Client: What surface does this nanobody cover on its target, a barrier-to-autointegration factor-like protein?

The target sequence is: MSSTSQKHRNFVSEPMGDKPVTALSGIGEVLGERLERQGFDKAYVVLGQFLLLRKDEELFTEWLKDTTHANVHQADSCTQCLRDWCNAFL

The starting nanobody is: EVQLVESGGGLVQPGGSLRLSCAASGFDIYLDYGIGWVRRAPGKGEELVARIIVILGITSYADSVKGRFTISADISKNTAYLQMNSLRVEDTAVYYCAKGSRRHGTGYYNYDYWGQGTLVTVSS

Folding the sequences together gives this model.
Amino acid sequence: MSSTSQKHRNFVSEPMGDKPVTALSGIGEVLGERLERQGFDKAYVVLGQFLLLRKDEELFTEWLKDTTHANVHQADSCTQCLRDWCNAFL
Amino acid sequence: EVQLVESGGGLVQPGGSLRLSCAASGFDIYLDYGIGWVRRAPGKGEELVARIIVILGITSYADSVKGRFTISADISKNTAYLQMNSLRVEDTAVYYCAKGSRRHGTGYYNYDYWGQGTLVTVSS
Repeated sequence: MSSTSQKHRNFVSEPMGDKPVTALSGIGEVLGERLERQGFDKAYVVLGQFLLLRKDEELFTEWLKDTTHANVHQADSCTQCLRDWCNAFL
Repeated sequence: EVQLVESGGGLVQPGGSLRLSCAASGFDIYLDYGIGWVRRAPGKGEELVARIIVILGITSYADSVKGRFTISADISKNTAYLQMNSLRVEDTAVYYCAKGSRRHGTGYYNYDYWGQGTLVTVSS
């Protein structure tokens, strides 16, 4: 069983719909605002970036750190969240 | 499998220019999470001088070389370059092309694959 947060488990347990980016594990208000300023206002838009990078976790993690100044733990949490969501629903 | 072959080193006078090449095989530099140039001079540790993530358009440089060195890539040749301008005696080193392997949660910048190095000597 993975060592994941409740936020992570809540996100990956259902279709994401139109949830805000702050629903993603690792993305709080500050990182969420930074994503929104770049045009990423919904979790599904961030999923789009992950898919454009062909679900490459290391590239997505680097992109997120560069775009939002996320630390490694925040970026890894978000990446794992998207990976697990994709495994469940795609 | 993964191979990195550097070329372009040599002797140059201060203020001169040199272009290093790193021919890569066994992976696609466009999709890689980073390829870089590391230099080592006698009595000094290793210094990452430049790094590029081609698909993301991200470059980074050590402060010691900013404004003088430029990293780039030619995807059709699977080759990275380091253009070194305004060279100084302090730039004398063996320059290695390096790439890391994939590692979750740690070591994204852990360089596991290295070329043989190319010597750059800057002296009058």

Consultant: It covers a mostly helical surface, where the target's acidic D56, E58, E62 and D66 lie beside hydrophobic L53, L59 and W63. Numbering runs sequentially along each chain, without an antibody scheme. All structures and shifts in binding here are computed predictions, with no measurement to confirm them.

Client: What does Y to R at position 33, in CDR1, do?

Consultant: It is expected to help, and is carried forward. Tyrosine rests against target E58 and L59. Arginine keeps those contacts and adds salt bridges to D56 and E58, so a positive charge seems to suit this acidic spot, even though binder R102 gives up its own bridge to D56.

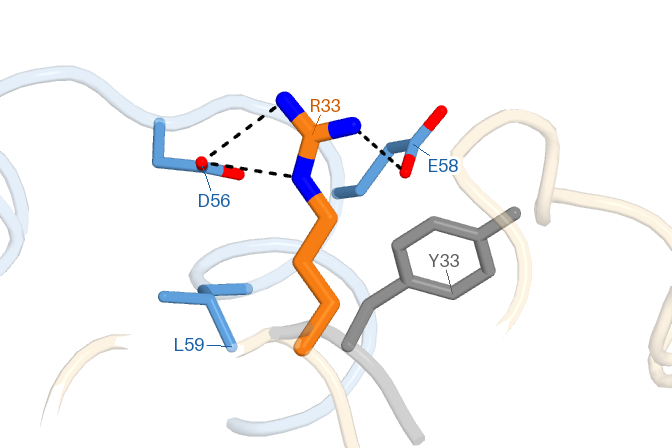
Y to R at position 33, with the old side chain gray, the new one orange, and target D56, E58 and L59 blue. The close-ups each come from a single predicted structure, whose polar contacts are dashed; only those that persist from model to model count as bonds in the text.

Client: And G to D at position 107, in CDR3?

Consultant: This change is also expected to help, and it stays. Glycine has no stable contact with the target, whereas aspartate forms a salt bridge with target K65, the likely source of the gain.

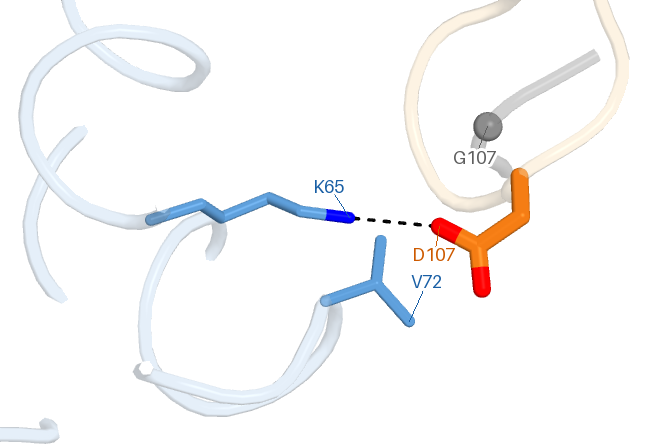
G to D at position 107, with target K65 and V72.

Client: What about T to V at position 106, next door?

Consultant: That is expected to hurt, so threonine stays. It only grazes target V72, but valine finds no lasting contact, and hydrogen bonds from binder S101 to target E58 and from the binder's G105 backbone to target D76 disappear. The threonine hydroxyl may help shape the loop.

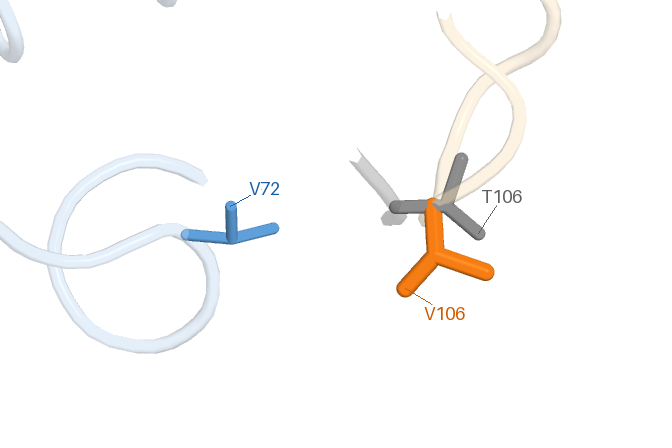
T to V at position 106, with target V72.

Client: How about L to W at position 31 together with H to K at position 104?

Consultant: The pair is expected to help greatly, and both join the best design so far. In CDR1, leucine touches target R54, while the broader tryptophan covers L53 too. In CDR3, lysine loses histidine's contact with target D76 and sits near R83, another positive charge. The added packing looks the likelier cause, but this variant cannot separate the two changes.

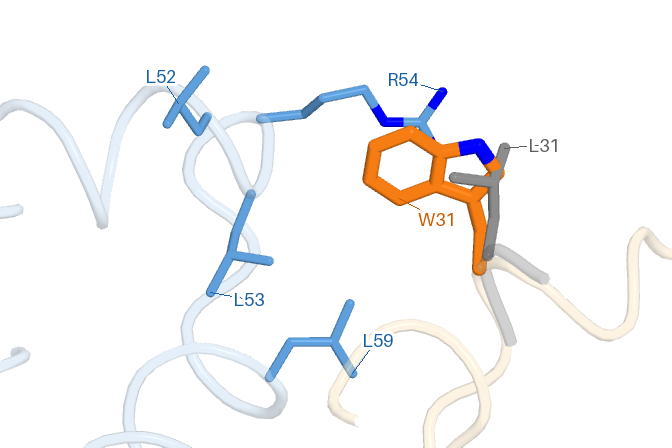
L to W at position 31, with target L52, L53, R54 and L59.

Client: What follows from W to D at position 31?

Consultant: It is expected to hurt badly. Aspartate makes a salt bridge with target R54 but gives up the ring's packing against L53 and R54. Charge pairing apparently cannot replace that broad contact.

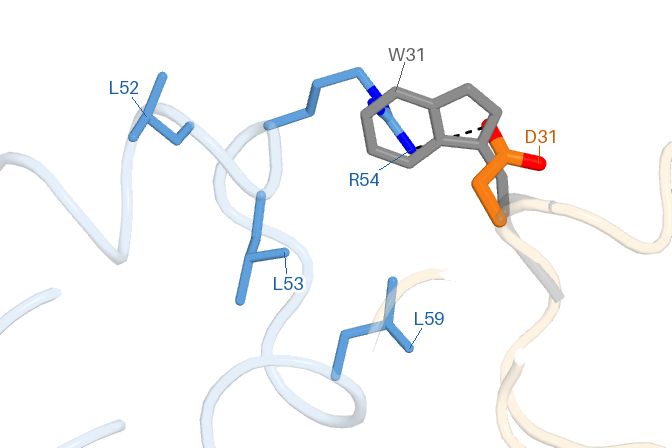
W to D at position 31, with target L53 and R54.

Client: And W to E at position 31?

Consultant: Glutamate is expected to hurt too, though less, so tryptophan stays. It makes the same trade of packing for a bridge to target R54, and binder I55 loses touch with target L53. Both acids suggest that this position favors a large nonpolar surface.

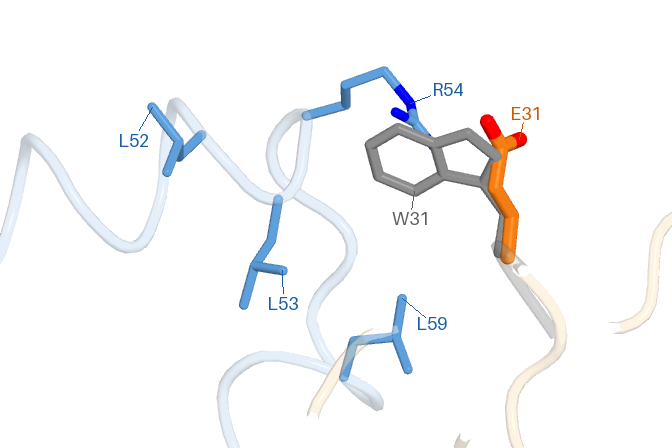
W to E at position 31, with target L53 and R54.

Client: In CDR3, what does R to Y at position 102 do?

Consultant: Compared with the best design so far, it is expected to hurt. Arginine now forms salt bridges with target E62 and D76, despite the positive K65 nearby. Tyrosine merely leans on E62, and binder Y109 loses its hydrogen bond to that residue. The missing polar contacts probably account for the decline.

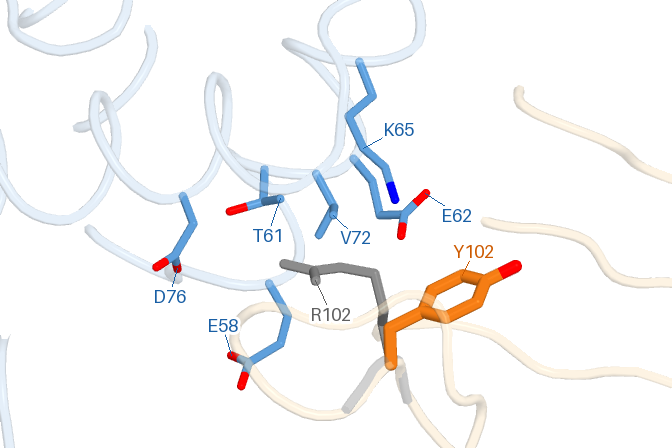
R to Y at position 102, with target E62, K65 and D76.

Client: Suppose R to K at position 33 comes with R to G at position 102?

Consultant: Together they are expected to hurt severely. Lysine keeps the bridge to target D56 but not the one to E58. Glycine only brushes E58, forfeiting the bridges to target E62 and D76, and binder Y109 again loses its hydrogen bond. Either change could carry much of the cost, and both arginines stay.

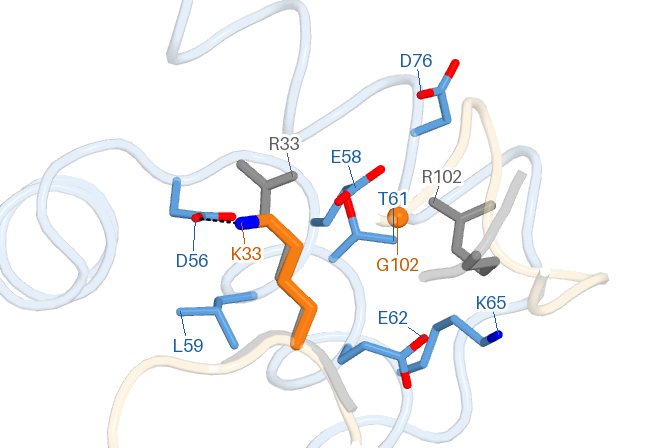
R to K at position 33 and R to G at position 102, with target D56, E58, E62 and D76.

Client: What about R to N at position 102 alone?

Consultant: Asparagine is expected to hurt. It offers target E62 a hydrogen bond in place of arginine's salt bridges, and the binder's G105 backbone lets go of target D76. A shorter, neutral side chain seems unable to serve both acids.

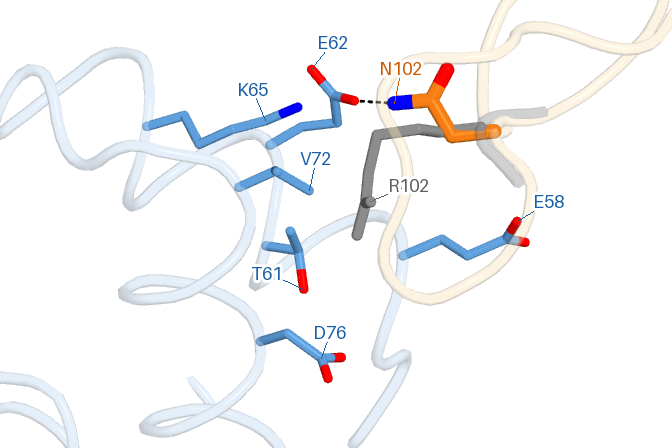
R to N at position 102, with target E62, K65 and D76.

Client: In CDR2, how does I to Q at position 53 fare?

Consultant: It is expected to hurt a great deal. Both side chains lie against target E62, but with glutamine, binder R102 loses its bridge to E62 and binder R33 its contact with target L59. Isoleucine may help hold the neighboring contacts in place.

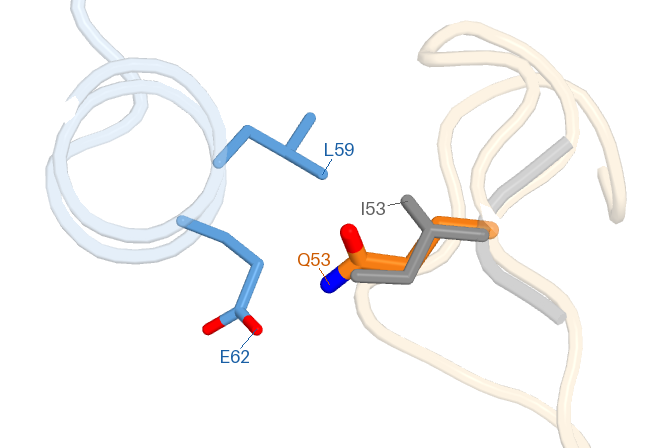
I to Q at position 53, with target L59 and E62.

Client: And K to R at position 104?

Consultant: Little difference is expected, so lysine stays. Arginine gains a salt bridge to target E57 but remains close to the positive R83. An extra bridge evidently need not improve a design.

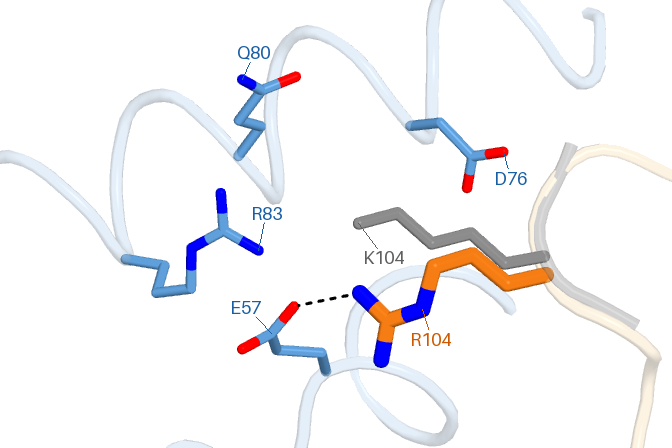
K to R at position 104, with target E57 and R83.

Client: What does S to T at position 101 do?

Consultant: The prediction is essentially unchanged, and serine is kept. Its hydrogen bond to target E58 gives way to a glancing contact from threonine, which suggests that this CDR3 bond matters little by itself.

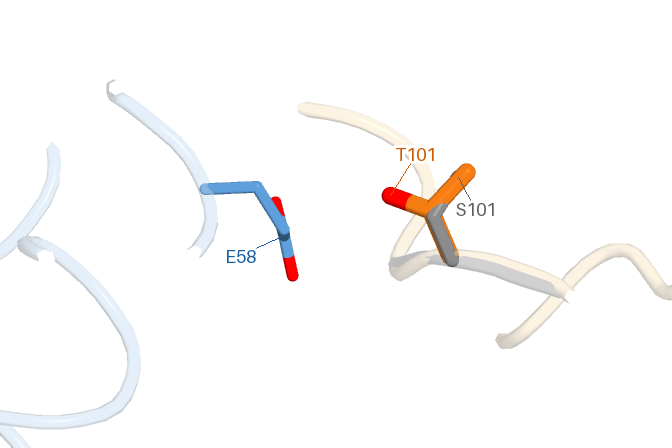
S to T at position 101, with target E58.

Client: How about I to R at position 58 with G to F at position 105?

Consultant: This variant is expected to hurt. In CDR2, arginine trades isoleucine's packing against target D66 for a bridge to E62. In CDR3, phenylalanine keeps the backbone hydrogen bond to target D76 and adds packing against H73 and D76. Binder K104 gains a bridge to target E57, while binder S101 loses its hydrogen bond. These contacts do not readily explain the result or single out either change.

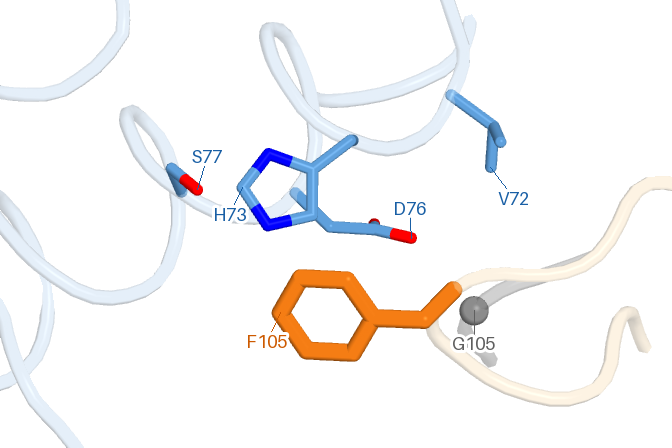
G to F at position 105, with target V72, H73, D76 and S77.

Client: And L to I at position 56 with T to S at position 106?

Consultant: That combination is expected to hurt. The CDR2 leucine nestles among target L53, L59, E62 and W63. Isoleucine misses L59, and binder W31 slips off target L53. Serine skims target V72 as threonine does, so lost packing is a plausible cause, though neither change is isolated.

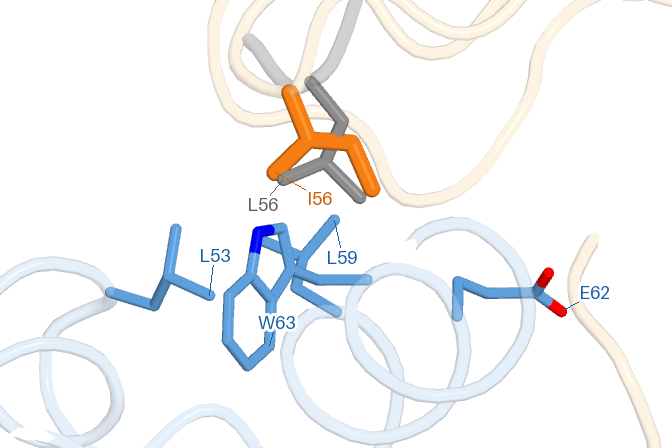
L to I at position 56, with target L53, L59, E62 and W63.

Client: What happens with R to T at position 102?

Consultant: Threonine is expected to hurt. It makes a hydrogen bond to target E62 and a backbone one to E58, but arginine's bridges vanish, as does the bond from binder Y109 to E62. Every replacement so far is consistent with a need for reach and positive charge here.

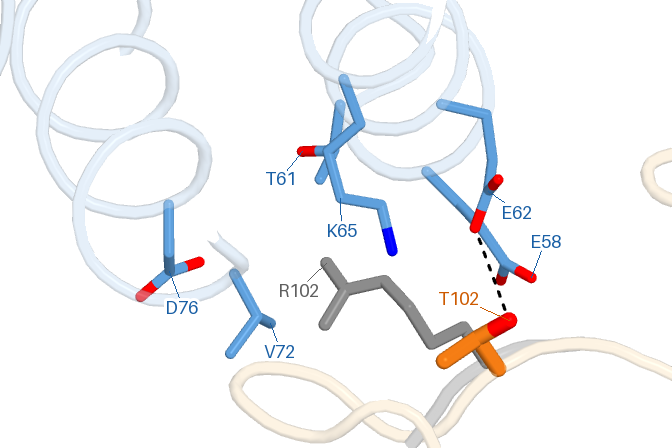
R to T at position 102, with target E58, E62 and D76.

Client: What if L to I at position 56 is paired with G to A at position 105?

Consultant: The two are expected to hurt. Alanine preserves glycine's backbone bond to target D76, while isoleucine again loses target L59. The repetition hints that branching near the backbone fits position 56 poorly, although alanine may contribute.

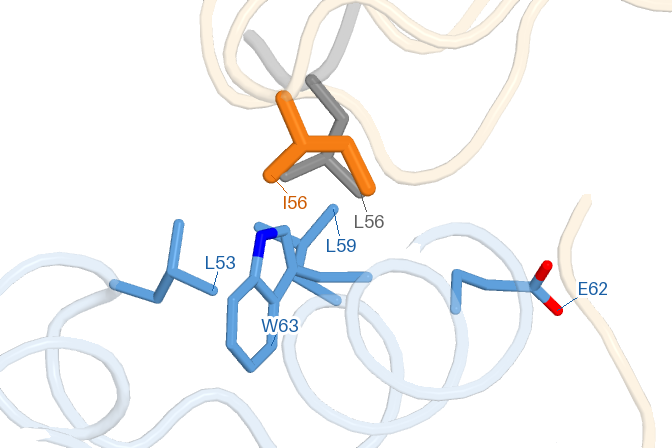
L to I at position 56, with target L53, L59, E62 and W63.

Client: And L to F at position 56 on its own?

Consultant: It is expected to hurt, so leucine remains. Phenylalanine touches target L53, L59 and W63 but no longer E62, and binder I55 loses contact with target L53 and L59. The larger ring may crowd its neighbor.

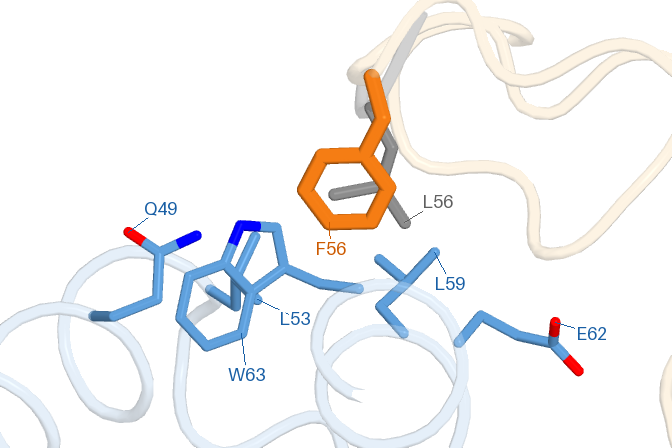
L to F at position 56, with target L53, L59, E62 and W63.

Client: How does I to M at position 53 compare?

Consultant: Methionine is expected to hurt. It rests against target E62 just as isoleucine does, so the contacts offer no explanation. Since glutamine also fares worse, a compact, branched shape may matter here.

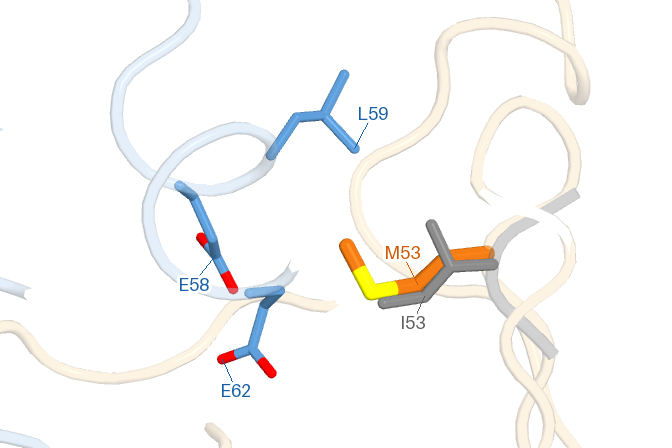
I to M at position 53, with target E58, L59 and E62.

Client: Which design ranks best overall?

Consultant: It is the one combining Y to R at position 33, G to D at position 107, L to W at position 31 and H to K at position 104, and it is predicted to bind far better than the start.

Its sequence is: EVQLVESGGGLVQPGGSLRLSCAASGFDIYWDRGIGWVRRAPGKGEELVARIIVILGITSYADSVKGRFTISADISKNTAYLQMNSLRVEDTAVYYCAKGSRRKGTDYYNYDYWGQGTLVTVSS

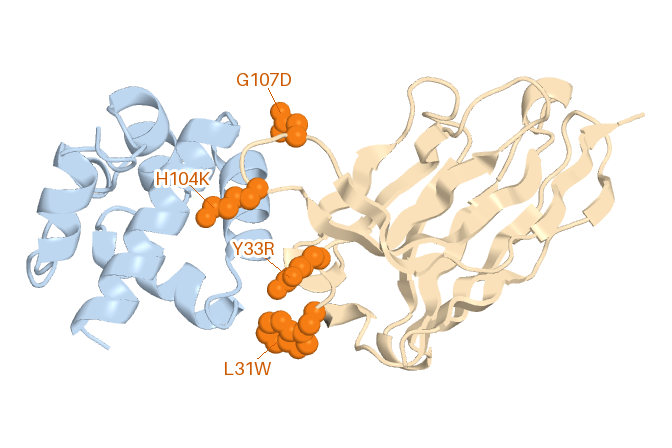
The whole final complex, with the target pale blue, the binder pale orange, and side chains that differ from the start as orange spheres.

Client: So what does this target want from a binder?

Consultant: The predictions favor matched charges beside closely fitted hydrophobic packing. Binder R33 pairs with target D56 and E58, binder R102 with target E62 and D76, and binder D107 with target K65. For packing, they favor a broad aromatic at position 31 over target L53 and R54, leucine at 56 beside binder I55 on the hydrophobic patch, and isoleucine at 53 against target E62.

Binder positions 101 and 104 appear to tolerate similar side chains. The predictions argue against acids at 31, neutral residues at 102, valine at 106, and reshaping the side chains at 53 or 56, even when the replacement is also hydrophobic.